# Interface edits in a minibinder against an ArsR family transcriptional regulator

The binder covers a surface of an ArsR family transcriptional regulator where helices meet an extended loop near the C-terminus. Hydrophobic side chains form the middle of this surface, with charged residues and exposed backbone around them. The 94-residue minibinder faces it with its first two helices and the loop between them.

Target sequence: MTGKESDSKSLMKRQTTGEDRVRMTARQLSEPRTVNWIASEADWSHEPTKRVLERLVDDGILHRDESGTHTTYYPDYRRQAIQEAMRLRDSEHTVEELTDRLAEMKTQIRDWEGEFGVESPNQLRGTLADESLDADEEDRRREIAREWEHLQRRIQIVGFAIREWDFLAPTTEPAEANS

Starting binder sequence: SEEELNEALKQEARIVFWHLQKANRAFLEILLGNDEDYEAFDEFFEKFSEVKDIEDEAMESTGEELKEKLEELKEKAGELKEEIEEFIEEKKSQ

Computed backbone of the complex, before any changes:
Amino acid sequence: MTGKESDSKSLMKRQTTGEDRVRMTARQLSEPRTVNWIASEADWSHEPTKRVLERLVDDGILHRDESGTHTTYYPDYRRQAIQEAMRLRDSEHTVEELTDRLAEMKTQIRDWEGEFGVESPNQLRGTLADESLDADEEDRRREIAREWEHLQRRIQIVGFAIREWDFLAPTTEPAEANS
Amino acid sequence: SEEELNEALKQEARIVFWHLQKANRAFLEILLGNDEDYEAFDEFFEKFSEVKDIEDEAMESTGEELKEKLEELKEKAGELKEEIEEFIEEKKSQ
Repeated sequence: MTGKESDSKSLMKRQTTGEDRVRMTARQLSEPRTVNWIASEADWSHEPTKRVLERLVDDGILHRDESGTHTTYYPDYRRQAIQEAMRLRDSEHTVEELTDRLAEMKTQIRDWEGEFGVESPNQLRGTLADESLDADEEDRRREIAREWEHLQRRIQIVGFAIREWDFLAPTTEPAEANS
Repeated sequence: SEEELNEALKQEARIVFWHLQKANRAFLEILLGNDEDYEAFDEFFEKFSEVKDIEDEAMESTGEELKEKLEELKEKAGELKEEIEEFIEEKKSQ
């Protein structure tokens, strides 16, 4: 009883399910990934991760590629880009605001390139081989690499929305001729 | 007056383009429910952009030039709208 009367915020912080983390990871994939990769990113074990991924394939949310040595899963990237670009267009943003956000995201990437002397999140992960890094710095670099990959994807989506602004526009009936 | 005629013609152009926009939005909703027809997306985007250019030119025109652009817009928007509506009908029958 006492635990149930505690802050539900504390429960939510500790109770993200492995399924929730797998769904979140799968929705953000930027390239095809194996069950083991996704399980590691979601901090969950292989078998329950695979069960969630297969359910997402059955539901049409993910695609499965069995052509290689290992099975990989990937979302419909084109569909995701169109959906997110339409969401951005449906909001009250202007082209100028989105252009400013694009510049800010590109600046963040340039700052990481300068800080670490790398040109990509994969190169940043490569720096983890440096034995002089402590555990806190290793964790920080892993988090930045993840954020960098997500930011690269967001840059593509925002750029797409800007380029296809009119095609993606919501319909608004023209104001009646005056009157 | 001449200003009133120009504005009426421009409003007609906006209404013509609006009917195309409605068809295009219906297409996008079908595409998002069916994840495999991106060739249609690319084709319609290119043609839509051409029609949008005609509308933009009409908004910067007056008089006889505006009448010519309006007729061109009606033709091109109508053609694309029909193509989109045929695509939508084909998908509903699957």

All structures here are computed models, so every effect on binding is a prediction and not a measurement. Each mutant is made from, and compared with, the incumbent, meaning the best design so far. Edits always refer to binder residues.

## Arg25→Lys, Leu28→Met and Leu31→Lys

Computed binding goes down sharply with Arg25→Lys, Leu28→Met and Leu31→Lys. In the starting design, Arg25 on helix 1 forms a salt bridge with target Asp90, lies against target Met86 and hydrogen-bonds to the backbone of target Leu168 and Ala169. Leu28 sits among target Met86, Phe167 and Leu168, while Leu31 in the loop only grazes target Ile82. The mutant cannot be placed reliably on the target. Lysine keeps the charge at position 25 but lacks arginine's branched hydrogen-bonding group, which may contribute to the loss.

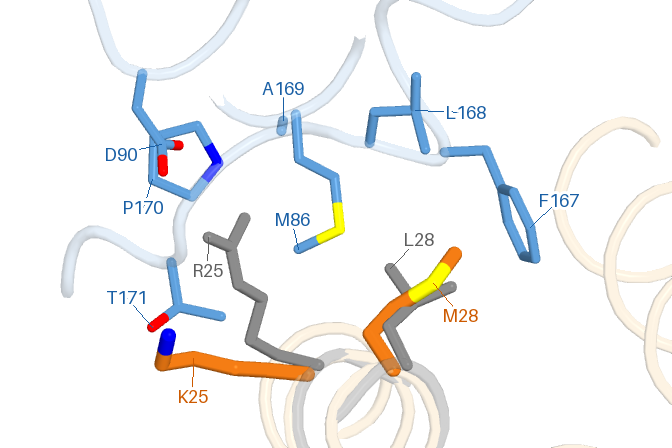
Leu28→Met and Arg25→Lys are overlaid on the earlier pose near target Met86, Asp90, Phe167 and Leu168, with old side chains gray, new ones orange and target residues blue. In every panel, a dashed line is a polar contact in that particular model; only those that persist from model to model count as bonds in the text.

## Trp18→Lys and Arg25→Phe

The mutant carrying Trp18→Lys and Arg25→Phe comes out far behind in the prediction. Trp18, on helix 1, originally rests against target Glu173 and Pro174. No dependable bound arrangement emerges for the mutant, plausibly because lysine offers the proline no flat ring and phenylalanine cannot supply the polar bonds of Arg25.

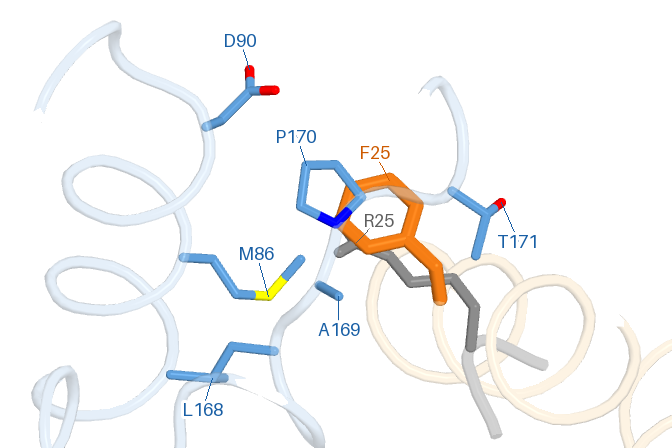
Arg25→Phe is shown with target Met86, Asp90 and Leu168 through Thr171.

## Asn24→Leu, Arg25→Ile and Phe27→Leu

Predicted affinity is much lower after Asn24→Leu, Arg25→Ile and Phe27→Leu, all on helix 1. Asn24 normally touches target Phe167 and hydrogen-bonds to its backbone, whereas Phe27 hardly reaches that residue. The mutant's placement is uncertain, but aliphatic side chains at positions 24 and 25 cannot reproduce the original hydrogen bonds.

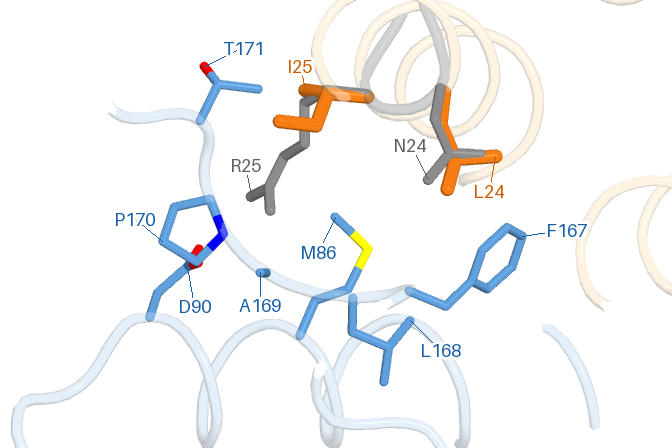
Arg25→Ile and Asn24→Leu are superimposed on the earlier pose beside target Met86, Asp90, Phe167 and Leu168.

## Gln11→Val and Arg25→Val

Together, Gln11→Val and Arg25→Val are predicted to be very harmful. Gln11, on helix 1, starts out hydrogen-bonded to the backbone of target Ala175 and in contact with target Ala177. Short, nonpolar valine probably replaces neither this bond nor the reach of Arg25 to target Asp90, although the modeled complex is too uncertain to show new contacts. The starting design remains the incumbent.

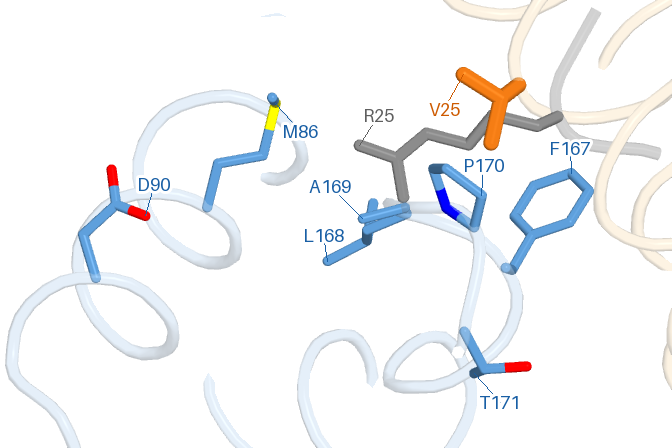
Arg25→Val appears with target Met86, Asp90 and Phe167 through Thr171.

## Trp18→Tyr, Leu32→Gly and Tyr38→Phe

With Trp18→Tyr, Leu32→Gly and Tyr38→Phe, computed binding goes up. Tyr18 keeps the contacts with target Glu173 and Pro174 and adds target Thr171 and Thr172. Gly32 gives up leucine's packing against target Arg79, Ile82, Gln83 and Met86, leaving only a faint touch on the arginine. On helix 2, Phe38 still lies against target Arg78 and Ile82 but loses the hydrogen bonds to target Asp76 and the backbone of target Arg79.

The backbone of binder Leu31 and Gly33 now hydrogen-bonds to target Arg79 and Arg78, respectively, so glycine may let the loop settle differently. Binder Ile15 also gains contact with target Pro174, while binder Asp42 loses its salt bridge to target Arg78. No single edit can be credited, and all three are carried forward.

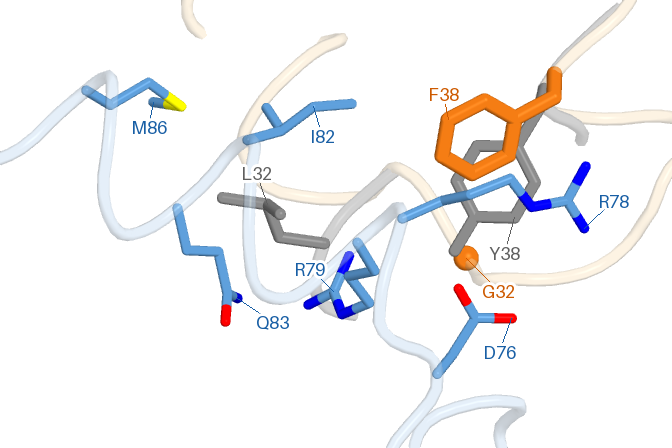
Tyr38→Phe and Leu32→Gly are shown among target Asp76, Arg78, Arg79, Ile82, Gln83 and Met86.

## Leu31→Trp and Phe38→Tyr

Combining Leu31→Trp with Phe38→Tyr makes predicted affinity much lower. Trp31 leans on target Arg79 and Ile82, and Tyr38 recovers its hydrogen bonds, but the loop's backbone bonds to target Arg78 and Arg79 disappear. Binder Arg25 also exchanges contact with target Met86 for target Pro170. The bulky indole may disturb how the loop sits, and neither edit is kept.

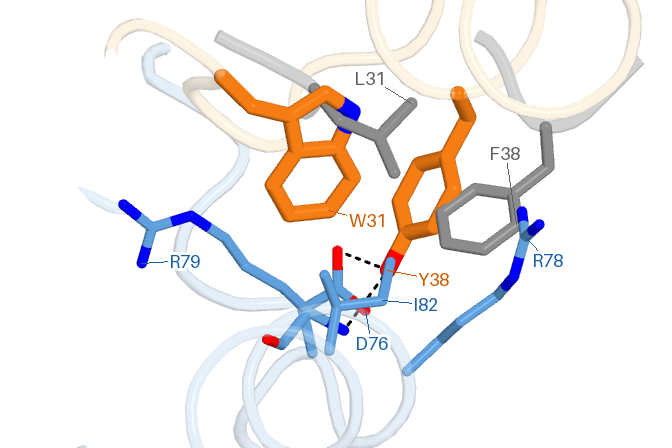
Phe38→Tyr and Leu31→Trp are drawn with target Asp76, Arg78, Arg79 and Ile82.

## Lys22→His and Phe38→Tyr

The mutant with Lys22→His and Phe38→Tyr comes out ahead in the prediction. On helix 1, His22 sits against target Thr171, which the incumbent's lysine only brushes. Tyr38 again bonds to target Asp76 and the backbone of target Arg79. Target Arg78 switches its salt bridge from binder Asp35 to binder Asp42 and loses its bond to binder Gly33.

Both edits enter the incumbent. Because the previous mutant also carries Tyr38, Trp31 is the likelier cause of that mutant's loss.

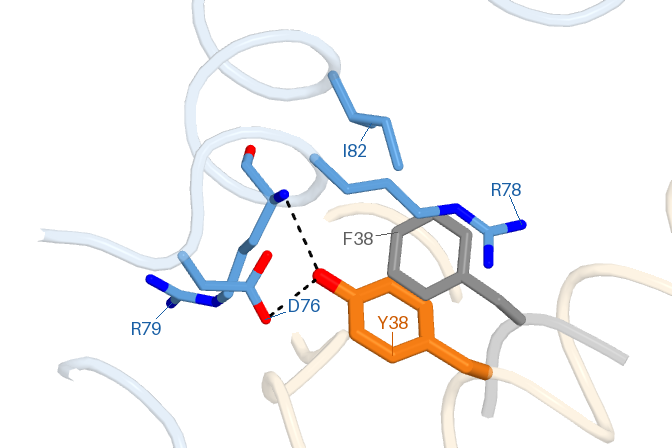
Phe38→Tyr is shown beside target Asp76, Arg78, Arg79 and Ile82.

## Arg25→Ile, Phe48→His and Lys52→Tyr

Arg25→Ile, Phe48→His and Lys52→Tyr send computed binding steeply down. In the incumbent, Phe48 on helix 2 covers target Asp166 and Phe167, and Lys52 forms a salt bridge with that aspartate. The mutant has no trustworthy bound position. A likely reason is that it removes the positive partners of both target Asp90 and target Asp166 while making a packing residue more polar.

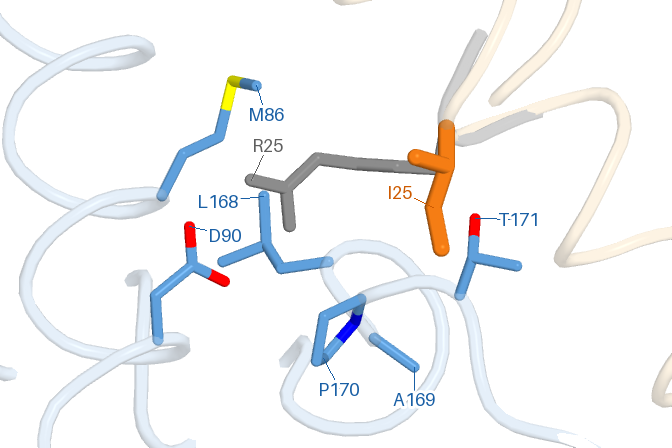
Arg25→Ile is overlaid on the earlier pose near target Met86, Asp90, Leu168 and Pro170.

## His22→Asn and Phe48→Tyr

The pair His22→Asn and Phe48→Tyr is predicted to be strongly harmful. Asn22 replaces packing against target Thr171 with a hydrogen bond, and Tyr48 keeps contact with target Phe167 but loses target Asp166. The lost packing may outweigh the new bond, though these modest changes do not fully explain so large an effect.

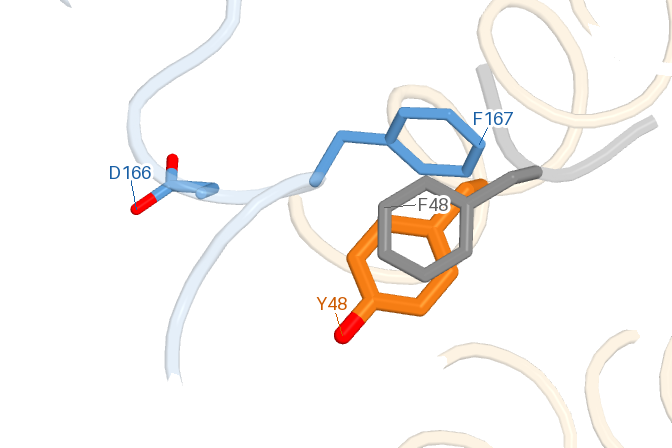
Phe48→Tyr appears next to target Asp166 and Phe167.

## Tyr18→Phe, His22→Leu and Lys52→Ile

Predicted affinity is far lower with Tyr18→Phe, His22→Leu and Lys52→Ile. Phe18 and Leu22 retain the existing contacts along target Thr171 through Pro174. Ile52 still touches target Asp166 but cannot form the salt bridge, and binder Phe48 loses contact with the same aspartate. Leaving this carboxylate without its positive partner is a plausible cost, although the other edits may share the blame.

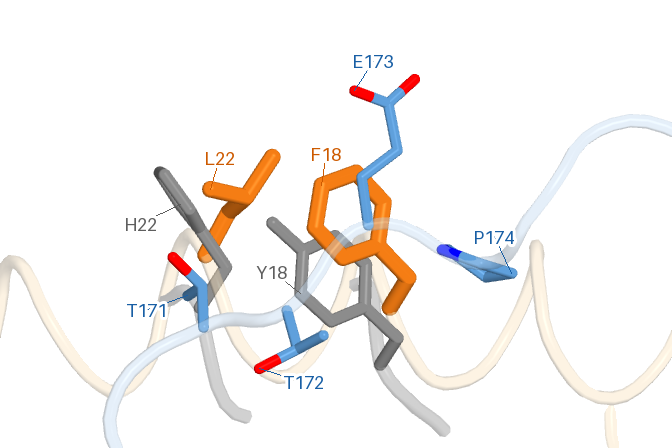
Tyr18→Phe and His22→Leu are shown along target Thr171 through Pro174.

## His22→Ser and Lys52→His

After His22→Ser and Lys52→His, the design comes out far behind in the prediction. Its position on the target is unresolved, so new contacts cannot be assigned. Serine offers target Thr171 less surface than histidine does, and the shorter, mostly neutral His52 is probably a poor salt-bridge partner for target Asp166.

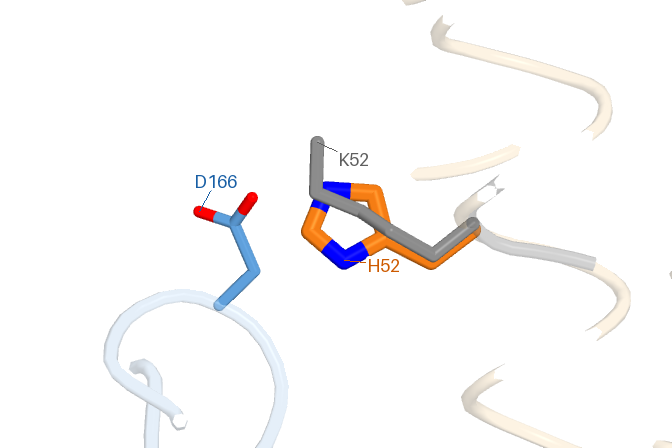
Lys52→His is superimposed on the earlier pose beside target Asp166.

## Tyr38→Phe and Phe45→Leu

Tyr38→Phe and Phe45→Leu, both on helix 2, are jointly predicted to be helpful. Phe38 trades tyrosine's hydrogen bonds for packing across target Arg78, Arg79 and Ile82, and binder Asp35 takes over the salt bridge to target Arg78 from binder Asp42. Leu45 touches target Glu164 and Phe167 just as phenylalanine does. Leucine may fit this space better, but the contacts do not reveal which edit supplies the gain. This mutant becomes the incumbent.

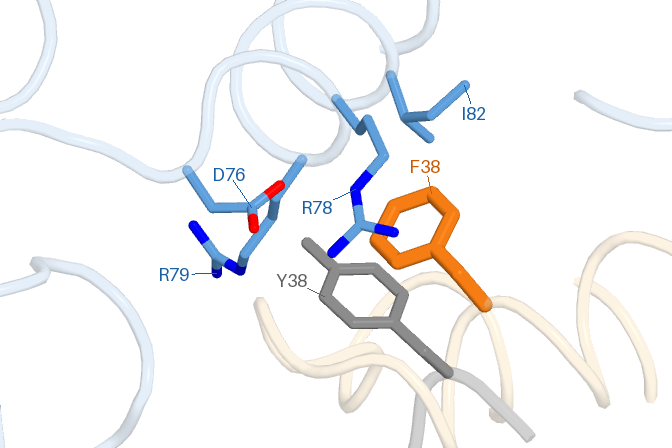
Tyr38→Phe is drawn with target Asp76, Arg78, Arg79 and Ile82.

## Phe38→Tyr, Leu45→Arg and Val51→Ile

Computed binding goes down with Phe38→Tyr, Leu45→Arg and Val51→Ile. Tyr38 regains its hydrogen bonds but loses contact with target Ile82. Arg45 keeps leucine's neighbors and adds a salt bridge to target Glu164, while position 51 on helix 2 makes no consistent target contact in either form. The new ion pair may not repay the cost of placing a charge beside target Phe167.

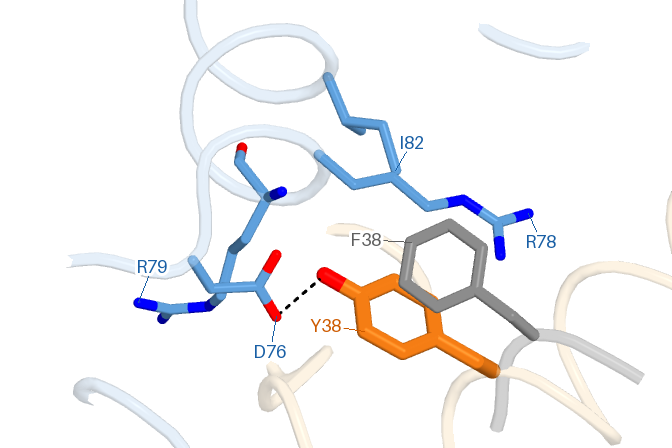
Phe38→Tyr appears among target Asp76, Arg78, Arg79 and Ile82.

## Tyr18→Ile, Arg25→His and Glu55→Asp

The mutant bearing Tyr18→Ile, Arg25→His and Glu55→Asp has lower predicted affinity. The incumbent's Tyr18 lies along target Thr172 through Pro174 and hydrogen-bonds to the threonine's backbone, whereas Ile18 merely skims that threonine. His25 keeps contact with target Pro170 but loses target Met86, the salt bridge to target Asp90 and the bond to the backbone of target Leu168. Position 55 on helix 2 has no stable contact before or after, so the helix 1 edits are the probable cause.

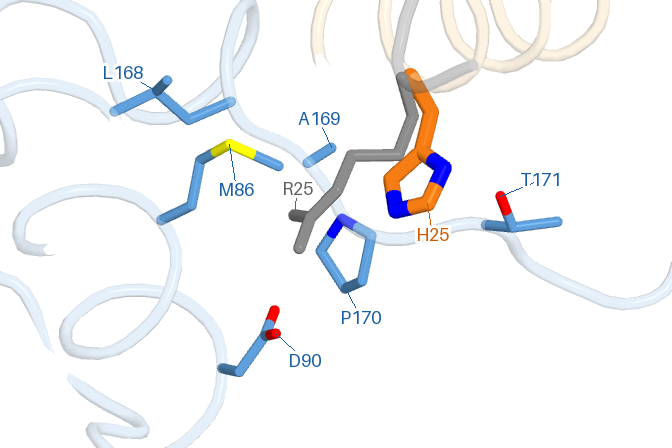
Arg25→His is shown with target Met86, Asp90, Leu168 and Pro170.

## Gln21→Arg and Phe48→His

Gln21→Arg with Phe48→His comes out behind in the prediction. On helix 1, Arg21 stays against target Ala169 but replaces glutamine's hydrogen bond to the backbone of target Asp166 with a salt bridge to its side chain. His48 hydrogen-bonds to that aspartate instead of packing against it, and still touches target Phe167. Meanwhile, binder Tyr18 loses its hold on target Thr172 and Glu173, which may cost more than the new polar contacts provide.

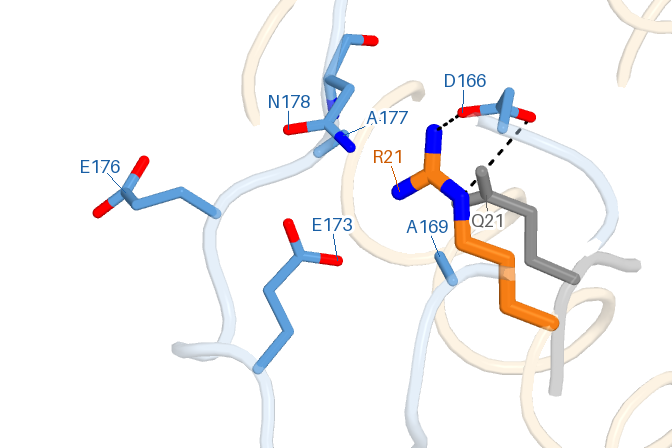
Gln21→Arg is drawn with target residues including Asp166, Ala169 and Glu173.

## Phe38→Tyr and Phe41→Lys

Phe38→Tyr and Phe41→Lys together bring computed binding far down. Phe41, on helix 2, spans target Ile82 and Phe167, but Lys41 reaches only the latter. Tyr38 lies against target Arg78 and Ile82 without its earlier hydrogen bonds, and binder Tyr18 and Gln21 lose their bonds to the target backbone. Since an earlier incumbent accommodates Tyr38, the charge introduced into the hydrophobic center is the more likely problem.

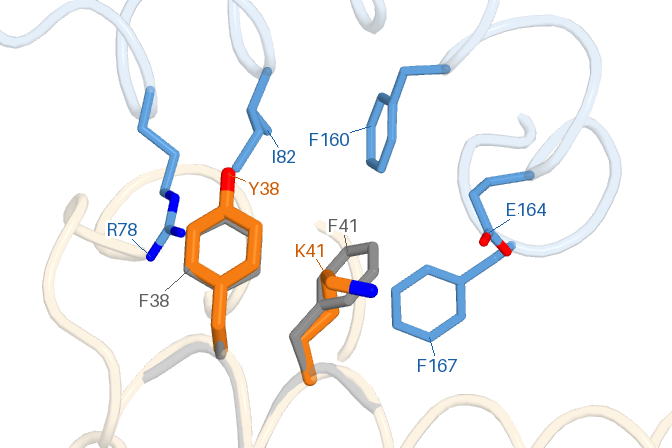
Phe38→Tyr and Phe41→Lys are shown near target Arg78, Ile82, Phe160, Glu164 and Phe167, with the old binder overlaid on the new pose.

## Gln21→His and Phe38→Asp

The combination of Gln21→His and Phe38→Asp is predicted to be highly harmful. His21 bonds to the backbone of target Ala169 instead of target Asp166 and touches target Thr171, a contact that binder His22 loses. Binder Tyr18 also loses its bond to target Thr172. Asp38 forms a salt bridge with target Arg78 but gives up the ring's packing against target Arg79 and Ile82. Here too, added charge pairing appears not to make up for the contacts it displaces, and the incumbent stands.

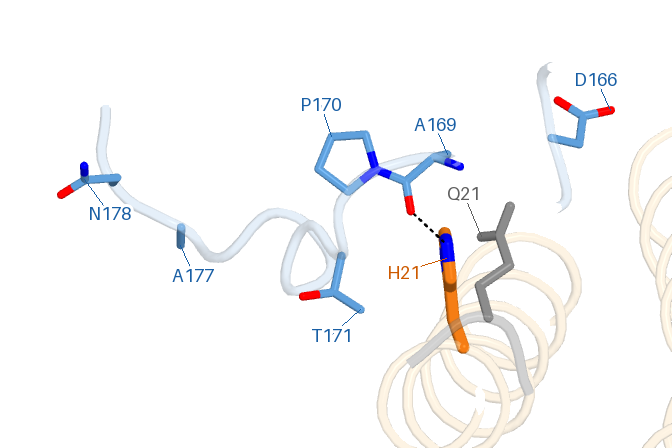
Gln21→His appears with target residues including Asp166, Ala169, Pro170 and Thr171.

## The design with Trp18→Tyr, Lys22→His, Leu32→Gly, Tyr38→Phe and Phe45→Leu

The best design overall carries Trp18→Tyr, Lys22→His, Leu32→Gly, Tyr38→Phe and Phe45→Leu. Its predicted affinity is much higher than that of the starting design, and its interface is modeled with confidence.

Final binder sequence: SEEELNEALKQEARIVFYHLQHANRAFLEILGGNDEDFEAFDEFLEKFSEVKDIEDEAMESTGEELKEKLEELKEKAGELKEEIEEFIEEKKSQ

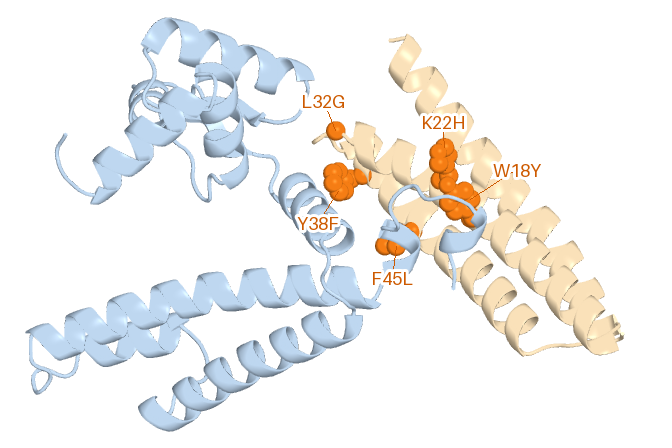
The whole final complex is shown with the target pale blue, the binder pale orange and the side chains that differ from the start as orange spheres.

## What the predictions favor against this target

The predictions favor a hydrophobic center, with binder Leu28, Phe38, Phe41, Leu45 and Phe48 covering target Ile82, Met86 and Phe167. Position 38 accommodates phenylalanine or tyrosine, depending on the accompanying edits. Every mutant combines edits, so such preferences at single positions remain inferences.

Around this center, long positive side chains are favored at binder positions 25 and 52, where arginine pairs with target Asp90 and lysine with target Asp166. Every mutant that replaces either has lower predicted affinity. The amides of binder Gln21 and Asn24 bond to the target backbone, while the polar rings of binder Tyr18 and His22 follow target Thr171 through Pro174. Glycine at binder position 32 appears to suit a loop that binds largely through its backbone, reaching target Gly60, His63 and Arg79 in the final model.

The same predictions argue against bulk at binder position 31, charges at positions 38, 41 and 45, and more polar rings at position 48. They also disfavor adding a salt bridge at the expense of existing packing or backbone hydrogen bonds.